User: The target is a Mor transcription activator family protein from Rhodanobacteraceae.

Target sequence: MGKPATRIPELIRDWKEIAAEALVDAGMPQERAQEVALQVVRRLCEAYAGQQFYMPVWLSMRITERDRKIAAEVAAGRSPDAVAKAYSLHLTTIYAICRRVAAAELAERQQTLFADD

Starting antibody Fv, numbered sequentially along each chain: VH: DVQLQESGPSLVKPSQTLSLTCSVTGDSVTSNYWSWIRKFPGNRLEYMGYVDPEGDTFYNPSLKSRISITRDTSKNQYYLDLNSVTTEDTATYYCANGALEYWGQGTLVTVSA VL: DIVLTQSPATLSVTPGNSVSLSCRASQSVEMFLHWYQQKSHESPRLLIKYIKYLESGIPSRFSGSGSGTDFTLSINSVETEDFGMYFCQQSLKSNRTFGGGTKLEIK

Computed backbone of the complex, before any changes:
Amino acid sequence: MGKPATRIPELIRDWKEIAAEALVDAGMPQERAQEVALQVVRRLCEAYAGQQFYMPVWLSMRITERDRKIAAEVAAGRSPDAVAKAYSLHLTTIYAICRRVAAAELAERQQTLFADD
Amino acid sequence: DVQLQESGPSLVKPSQTLSLTCSVTGDSVTSNYWSWIRKFPGNRLEYMGYVDPEGDTFYNPSLKSRISITRDTSKNQYYLDLNSVTTEDTATYYCANGALEYWGQGTLVTVSA
Amino acid sequence: DIVLTQSPATLSVTPGNSVSLSCRASQSVEMFLHWYQQKSHESPRLLIKYIKYLESGIPSRFSGSGSGTDFTLSINSVETEDFGMYFCQQSLKSNRTFGGGTKLEIK
Repeated sequence: MGKPATRIPELIRDWKEIAAEALVDAGMPQERAQEVALQVVRRLCEAYAGQQFYMPVWLSMRITERDRKIAAEVAAGRSPDAVAKAYSLHLTTIYAICRRVAAAELAERQQTLFADD
Repeated sequence: DVQLQESGPSLVKPSQTLSLTCSVTGDSVTSNYWSWIRKFPGNRLEYMGYVDPEGDTFYNPSLKSRISITRDTSKNQYYLDLNSVTTEDTATYYCANGALEYWGQGTLVTVSA
Repeated sequence: DIVLTQSPATLSVTPGNSVSLSCRASQSVEMFLHWYQQKSHESPRLLIKYIKYLESGIPSRFSGSGSGTDFTLSINSVETEDFGMYFCQQSLKSNRTFGGGTKLEIK
């Protein structure tokens, strides 16, 4: 991989600091938070290398129809590798989608069965 | 509500073909993955394979020369054929969706002379 | 094939006590590890998918944890209806595999 553009290194650094701050707010010691945040950002870079995307407002981060279809295909028996290729996504993106869909399904059941906290 | 029900013979002779039917209600055999699983005496579970929405199949390599999974969209059923059975194929056979969330009640198939 | 090894094979517990059941994979299954319960004369019942997400209708005394190759199913304050077989299952590969099971029985 060639030398990163100045804007890209600044963006990557900003993401790491944002993640580290959230970890410290959750009670993690500063030094560990920096290490964990770096690993998080590295995995994101591996998952989305070479892609461009719009960063939405937080309230726009919903489970999409594509996400539900991808998760359903994996759950039904199609290998994560094959789904990644079919949708032109990195394998770790498939993992993230499956995790998000499973979490959303659990959250939807809990909202339906129990009052909001 | 998805419901699955296995049907077929409970006794099959060695060297014959074991043929089972899974009847599906609450979903279409063409809109999901549909699986067969078996449980041997001694509580060992073995995934046998699936048929997908396009009619393509995956088979457990240990069974690949003997197994066939097919479907009939007009009856909303899918089928297991296992050729050349031996006593080692004695098991309880289950049908299930691909996510293995909905299972039939299971049918015991005994292979003996 | 990915081999899932469950331990112990049998676990005797007095109702009200807590237990943990182990599942170890021969290679990483990432997050694609699921837990099933099977009682006598019943079909397997999905308890937890993707390591830790409880299925609908499963009591909160069940929980799952682990990563990669080592996974745990925990039951806090075992109830009499919890006795039976427990299986882990991986779905990373199309050739799904199950663990050999842990029998949970009354002490």

Expert: The structures and binding effects here are computed estimates that only experiments could confirm.

User: What happens with heavy Y33F + light M31F?

Expert: Heavy Tyr33, in CDR-H1, rests against the target's Ala76, and light Met31, in CDR-L1, against its Tyr95, Cys98 and Arg99. The pair ranks higher and becomes the current lead. Heavy Phe33 also reaches target Arg78, which forms salt bridges with heavy Asp52 and Glu54. Light Phe31 keeps Cys98 and Arg99 but leaves Tyr95. Better engagement of Arg78 may help, though neither change is isolated.

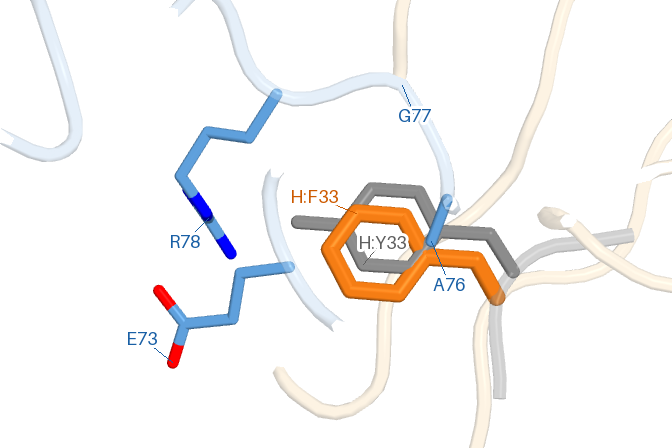
Heavy Y33F near target Ala76 and Arg78, with the old side chain gray, the new one orange and target residues blue. Only one of the repeated predictions is pictured each time, with dashes for its possible hydrogen bonds; the description keeps to bonds found in a majority of the models.

User: What about light E55W?

Expert: Light Glu55, in CDR-L2, only grazes target Arg109. The change comes out ahead in the prediction and is kept. Tryptophan lies against that arginine, while light Tyr53 loses target Ala102. A broad aromatic ring probably offers the long, charged side chain more than a glancing carboxylate does.

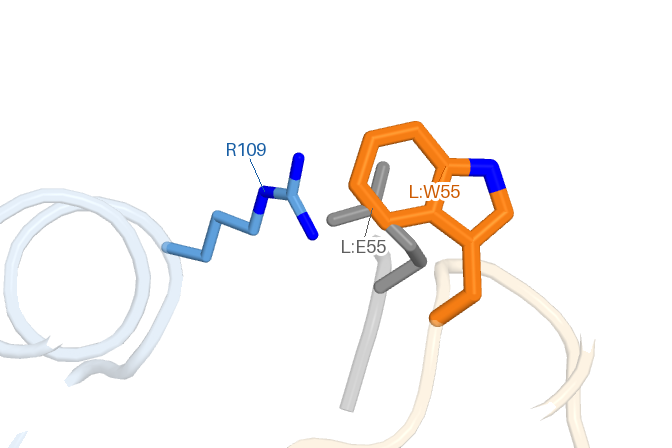
Light E55W beside target Arg109.

User: And heavy F33Y + light F31M?

Expert: Heavy Phe33 touches target Ala76 and Arg78, and light Phe31 touches Cys98 and Arg99. Restoring the original residues ranks lower. Light Met31 regains target Tyr95, but Arg78 loses both heavy residue 33 and its salt bridge to heavy Asp52. This supports keeping the phenylalanines without showing which matters more.

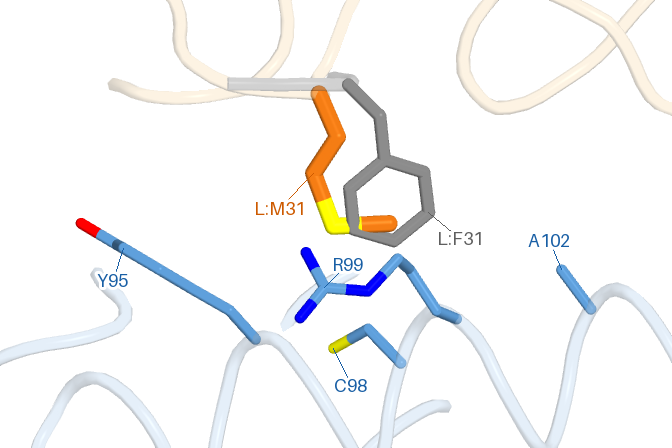
Light F31M among target Tyr95, Cys98 and Arg99.

User: How does light Y50F + S91R fare?

Expert: Light Tyr50, in CDR-L2, meets target Ala102, while light Ser91, in CDR-L3, has no consistent partner. The variant comes out far behind, with no reliable placement on the target. A bulky arginine might crowd the site, or the tyrosine hydroxyl might matter, but there are no dependable contacts to judge by.

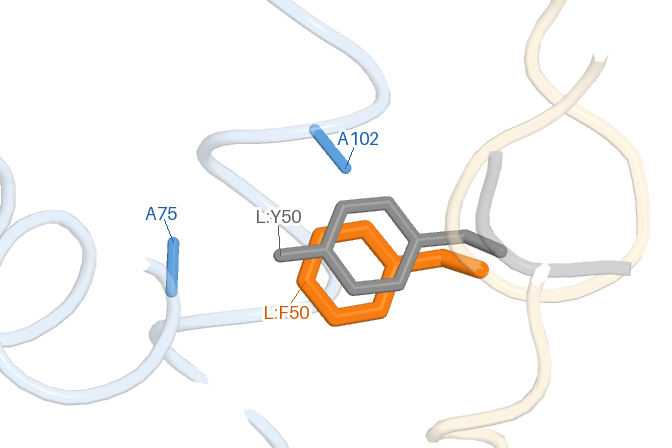
Light Y50F with target Ala75 and Ala102.

User: What does heavy G98V + light Y53V do?

Expert: Heavy Gly98, in CDR-H3, brushes the target's Ala75 and Ala76. Light Tyr53, in CDR-L2, lies on its helical Ala103 and Leu106. This ranks far lower, and the binding arrangement becomes uncertain. Valine may be too large for the glycine's place, too short for the tyrosine's, or both.

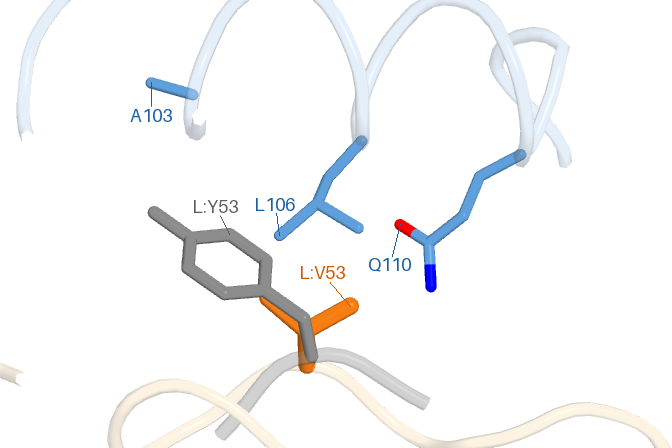
Light Y53V near target Ala103 and Leu106.

User: What about light F32L alone?

Expert: Light Phe32, in CDR-L1, nestles among target Val74, Pro80, Tyr95 and Cys98. Leucine comes out behind. It only skims the first three and misses Cys98, and light Ser94 loses its hydrogen bond to the target's Ser79 backbone. New contacts elsewhere do not compensate. This largely hydrophobic patch seems to need the ring's reach and flat face.

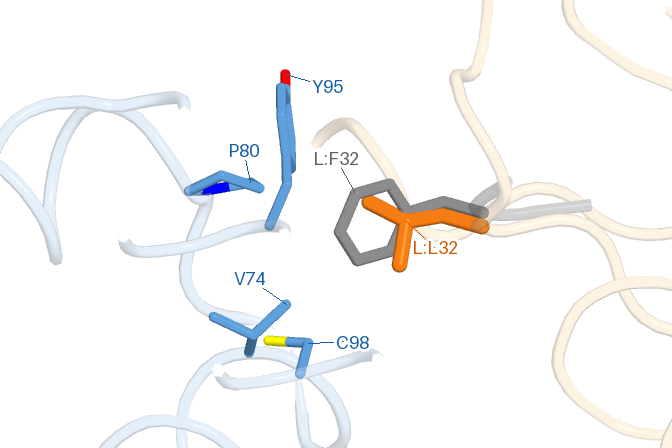
Light F32L among target Val74, Pro80, Tyr95 and Cys98.

User: And light Y53K + L92E?

Expert: Light Tyr53 covers target Ala103 and Leu106, and light Leu92, in CDR-L3, sits against Pro80 and Tyr95. The prediction ranks this far lower. Light Lys53 merely grazes target Ala102. Light Glu92 hydrogen-bonds to Tyr95, and light Glu30 gains a salt bridge to Arg99. Those polar gains apparently cannot repay the lost hydrophobic packing.

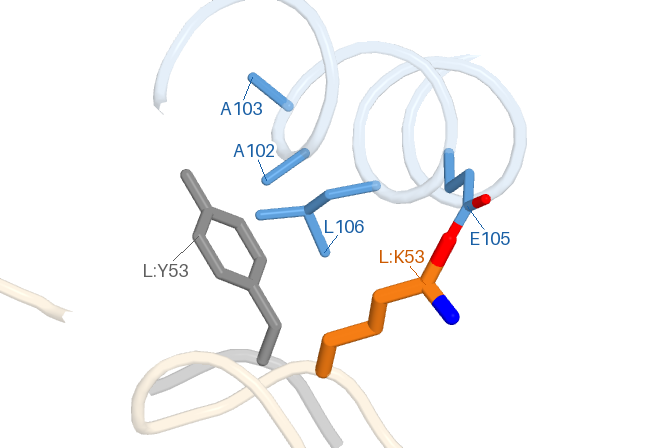
Light Y53K near target Ala102, Ala103 and Leu106.

User: What comes of heavy G98V + light Y53I?

Expert: Again, heavy Gly98 is just within reach of target Ala75 and Ala76, and light Tyr53 covers Ala103 and Leu106. The design falls far behind, without a trustworthy docked structure. Isoleucine's extra carbon brings no rescue, but both this step and the earlier valine pair contain heavy G98V, so light position 53 cannot be singled out.

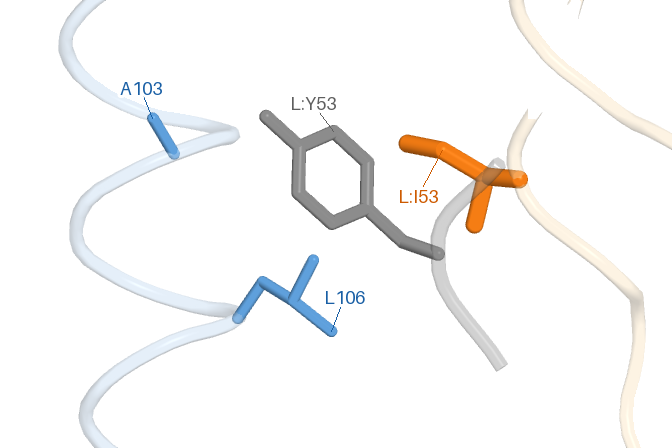
Light Y53I beside target Ala103 and Leu106.

User: How about heavy A99G + light R96K?

Expert: Heavy Ala99, in CDR-H3, lightly touches target Ala75 and Ala76. Light Arg96, in CDR-L3, hydrogen-bonds to the backbones of Ala75 and Gly77. The pair ranks higher and becomes the current lead. Heavy Gly99 makes a backbone-to-backbone hydrogen bond with Ala76, and light Lys96 keeps the bond to Gly77. Light Glu30 pairs with target Arg99, although light Ser94 loses its hydrogen bonds. Removing a methyl may let CDR-H3 approach more closely, but either change could be responsible.

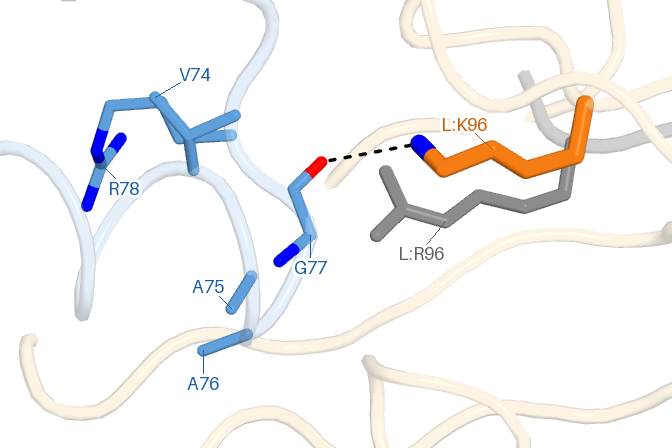
Light R96K near target Ala75, Ala76 and Gly77.

User: What happens with light Y53W + K96E?

Expert: Light Tyr53 now spans target Ala102, Ala103 and Leu106, while light Lys96 bonds to the Gly77 backbone. This comes out far behind, and no convincing complex emerges. Glutamate cannot donate a hydrogen bond to a backbone carbonyl as lysine can, and tryptophan may fit the helix poorly. Either could contribute.

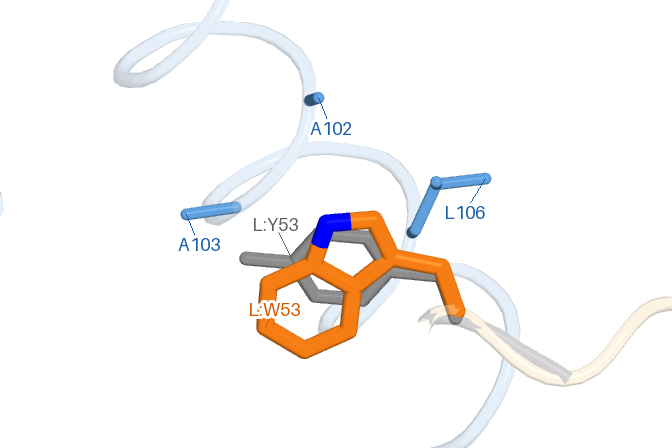
Light Y53W laid onto the earlier design's pose, beside target Ala102, Ala103 and Leu106.

User: And heavy G99T?

Expert: Heavy Gly99 holds the backbone hydrogen bond to target Ala76. Threonine ranks far lower. It presses against Ala75 and the bond disappears. Contacts shift elsewhere too, with light Phe32 losing target Pro80 and light Tyr53 losing Ala102, despite some gains. A branched side chain here probably nudges the antibody out of its close fit.

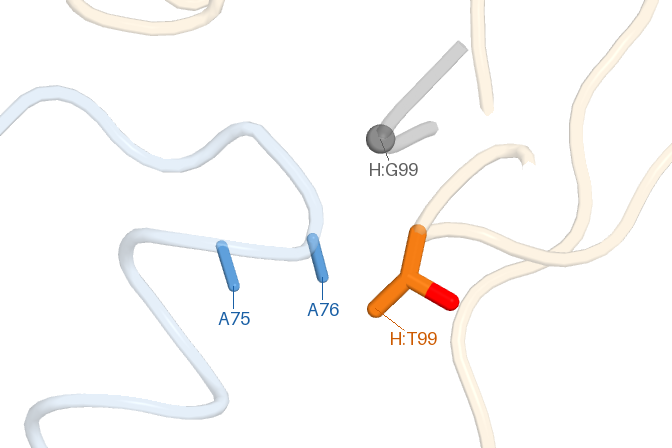
Heavy G99T beside target Ala75 and Ala76.

User: What about heavy D52S + light F31L + light Y53W?

Expert: Heavy Asp52, in CDR-H2, pairs with target Arg78. Light Phe31 contacts Cys98 and Arg99, and light Tyr53 covers Ala102, Ala103 and Leu106. Together the changes land far behind in the prediction. Light Leu31 retains its partners, but neither heavy Ser52 nor light Trp53 holds a consistent contact. Losing both the salt bridge and the helix packing is the likely cost.

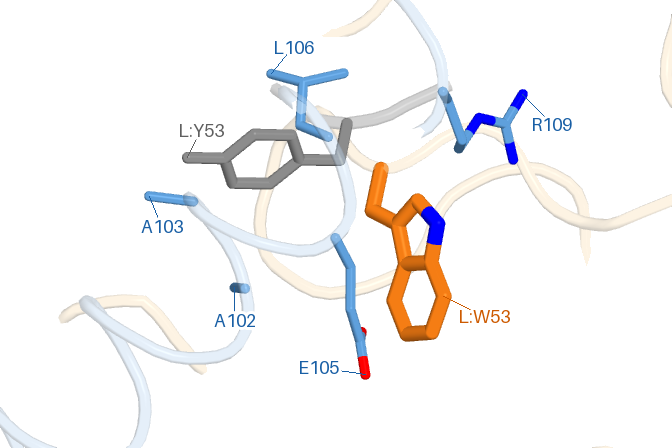
Light Y53W near target Ala102, Ala103 and Leu106.

User: How does heavy N32D + light I51T + light S94D do?

Expert: Heavy Asn32, in CDR-H1, skims target Ala76. Light Ile51, in CDR-L2, has no regular partner, and light Ser94, in CDR-L3, just reaches target Ser79. This ranks higher, and all three changes carry forward. Light Asp94 settles against Ser79, hydrogen-bonding to both its backbone and side chain, a role that suits a carboxylate. The other two gain no contacts, and heavy Gly99 loses its bond to Ala76. Light Asp94 is the plausible source of the gain, though it is not tested alone.

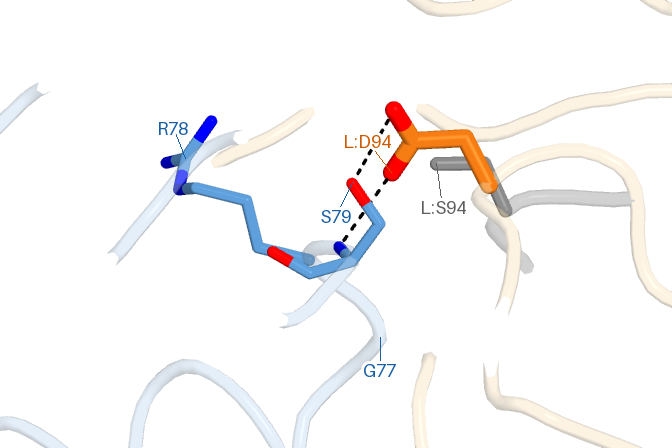
Light S94D beside target Gly77, Arg78 and Ser79.

User: And heavy D32N + heavy F33L + light D94E?

Expert: Heavy Asp32 brushes target Ala76, heavy Phe33 touches Ala76 and Arg78, and light Asp94 grips Ser79. The variant ranks about level, so the current lead stays. Light Glu94 keeps the same hydrogen bonds, heavy Leu33 contacts target Gly77 and Arg78, and heavy Gly99 regains its backbone bond. Either acid seems able to serve Ser79, though offsetting effects are possible.

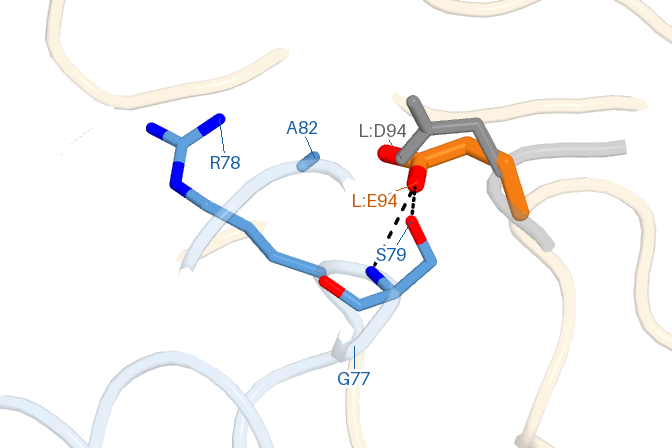
Light D94E beside target Gly77, Arg78 and Ser79.

User: What does heavy F33Y do by itself?

Expert: Heavy Phe33 lies against target Ala76 and Arg78. Tyrosine comes out about even and is not adopted. It keeps both contacts, although heavy Asp52 loses its salt bridge to Arg78. Neither the hydroxyl nor that bridge appears decisive here. This hints that light Phe31 matters more in the earlier paired changes, but the surrounding sequence differs.

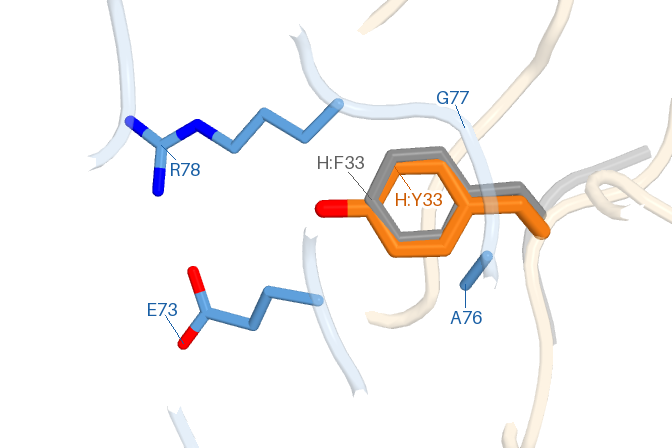
Heavy F33Y near target Ala76 and Arg78.

User: What about heavy G99R + light Y53F?

Expert: Heavy Gly99 sits at the edge of contact with target Ala75 and Ala76, and light Tyr53 spans Ala102, Ala103 and Leu106. The pair ranks far lower. Light Phe53 preserves that packing, while heavy Arg99 pushes against Ala75 and light Glu30 loses its salt bridge to the target's Arg99. Given the threonine result, bulk at heavy position 99 is the likelier cause.

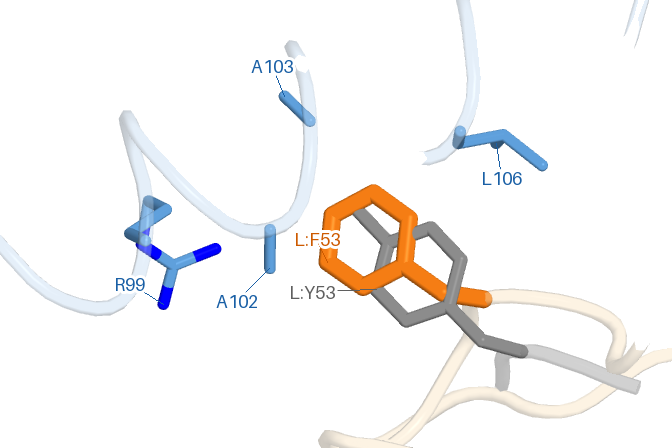
Light Y53F near target Ala102, Ala103 and Leu106.

User: Which design is best overall?

Expert: It is the lead from step 13, carrying heavy N32D + Y33F + A99G and light M31F + I51T + E55W + S94D + R96K. It ranks far higher than the start, with a confidently predicted interface.

Final sequence: VH: DVQLQESGPSLVKPSQTLSLTCSVTGDSVTSDFWSWIRKFPGNRLEYMGYVDPEGDTFYNPSLKSRISITRDTSKNQYYLDLNSVTTEDTATYYCANGGLEYWGQGTLVTVSA VL: DIVLTQSPATLSVTPGNSVSLSCRASQSVEFFLHWYQQKSHESPRLLIKYTKYLWSGIPSRFSGSGSGTDFTLSINSVETEDFGMYFCQQSLKDNKTFGGGTKLEIK

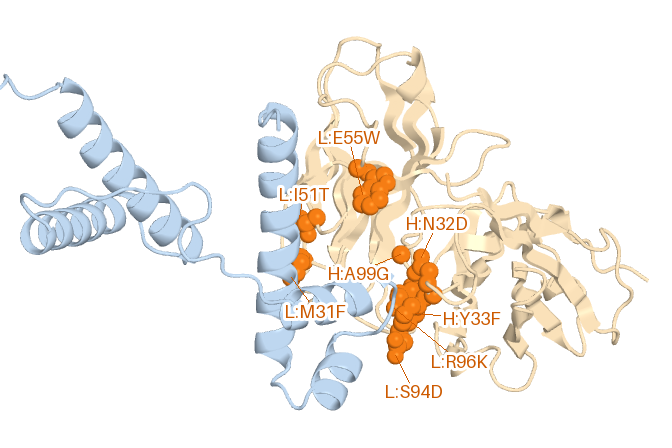
The whole final complex, with the target pale blue, the binder pale orange and side chains that differ from the start as orange spheres.

User: What does this target want from a binder?

Expert: The predictions favor aromatic and hydrophobic cover on its helices, mostly from the light chain. Light Phe32 and Leu92 meet the patch around target Pro80 and Tyr95, light Phe31 meets Cys98 and Arg99, and light Tyr50 and Tyr53 cover the stretch from Ala102 to Leu106. Tryptophan is favored at light 55, although its Arg109 contact is not clearly retained in the final model.

They also favor polar partners for the target's loop: a donor such as light Lys96 for the Gly77 backbone and an acid at light 94 for Ser79. Heavy Asp52 and light Glu30 supply salt bridges to target Arg78 and Arg99. Heavy 33 seems to accept several aromatic or hydrophobic side chains, whereas heavy 99, facing target Ala75 and Ala76, does best as glycine.

The clearest things to avoid are bulk at heavy 99 and shrinking light Phe32 to leucine. Valine at heavy 98, arginine at light 91, acids at light 92 or 96, and replacements for light Tyr53 also look risky, though that evidence comes only from combined changes.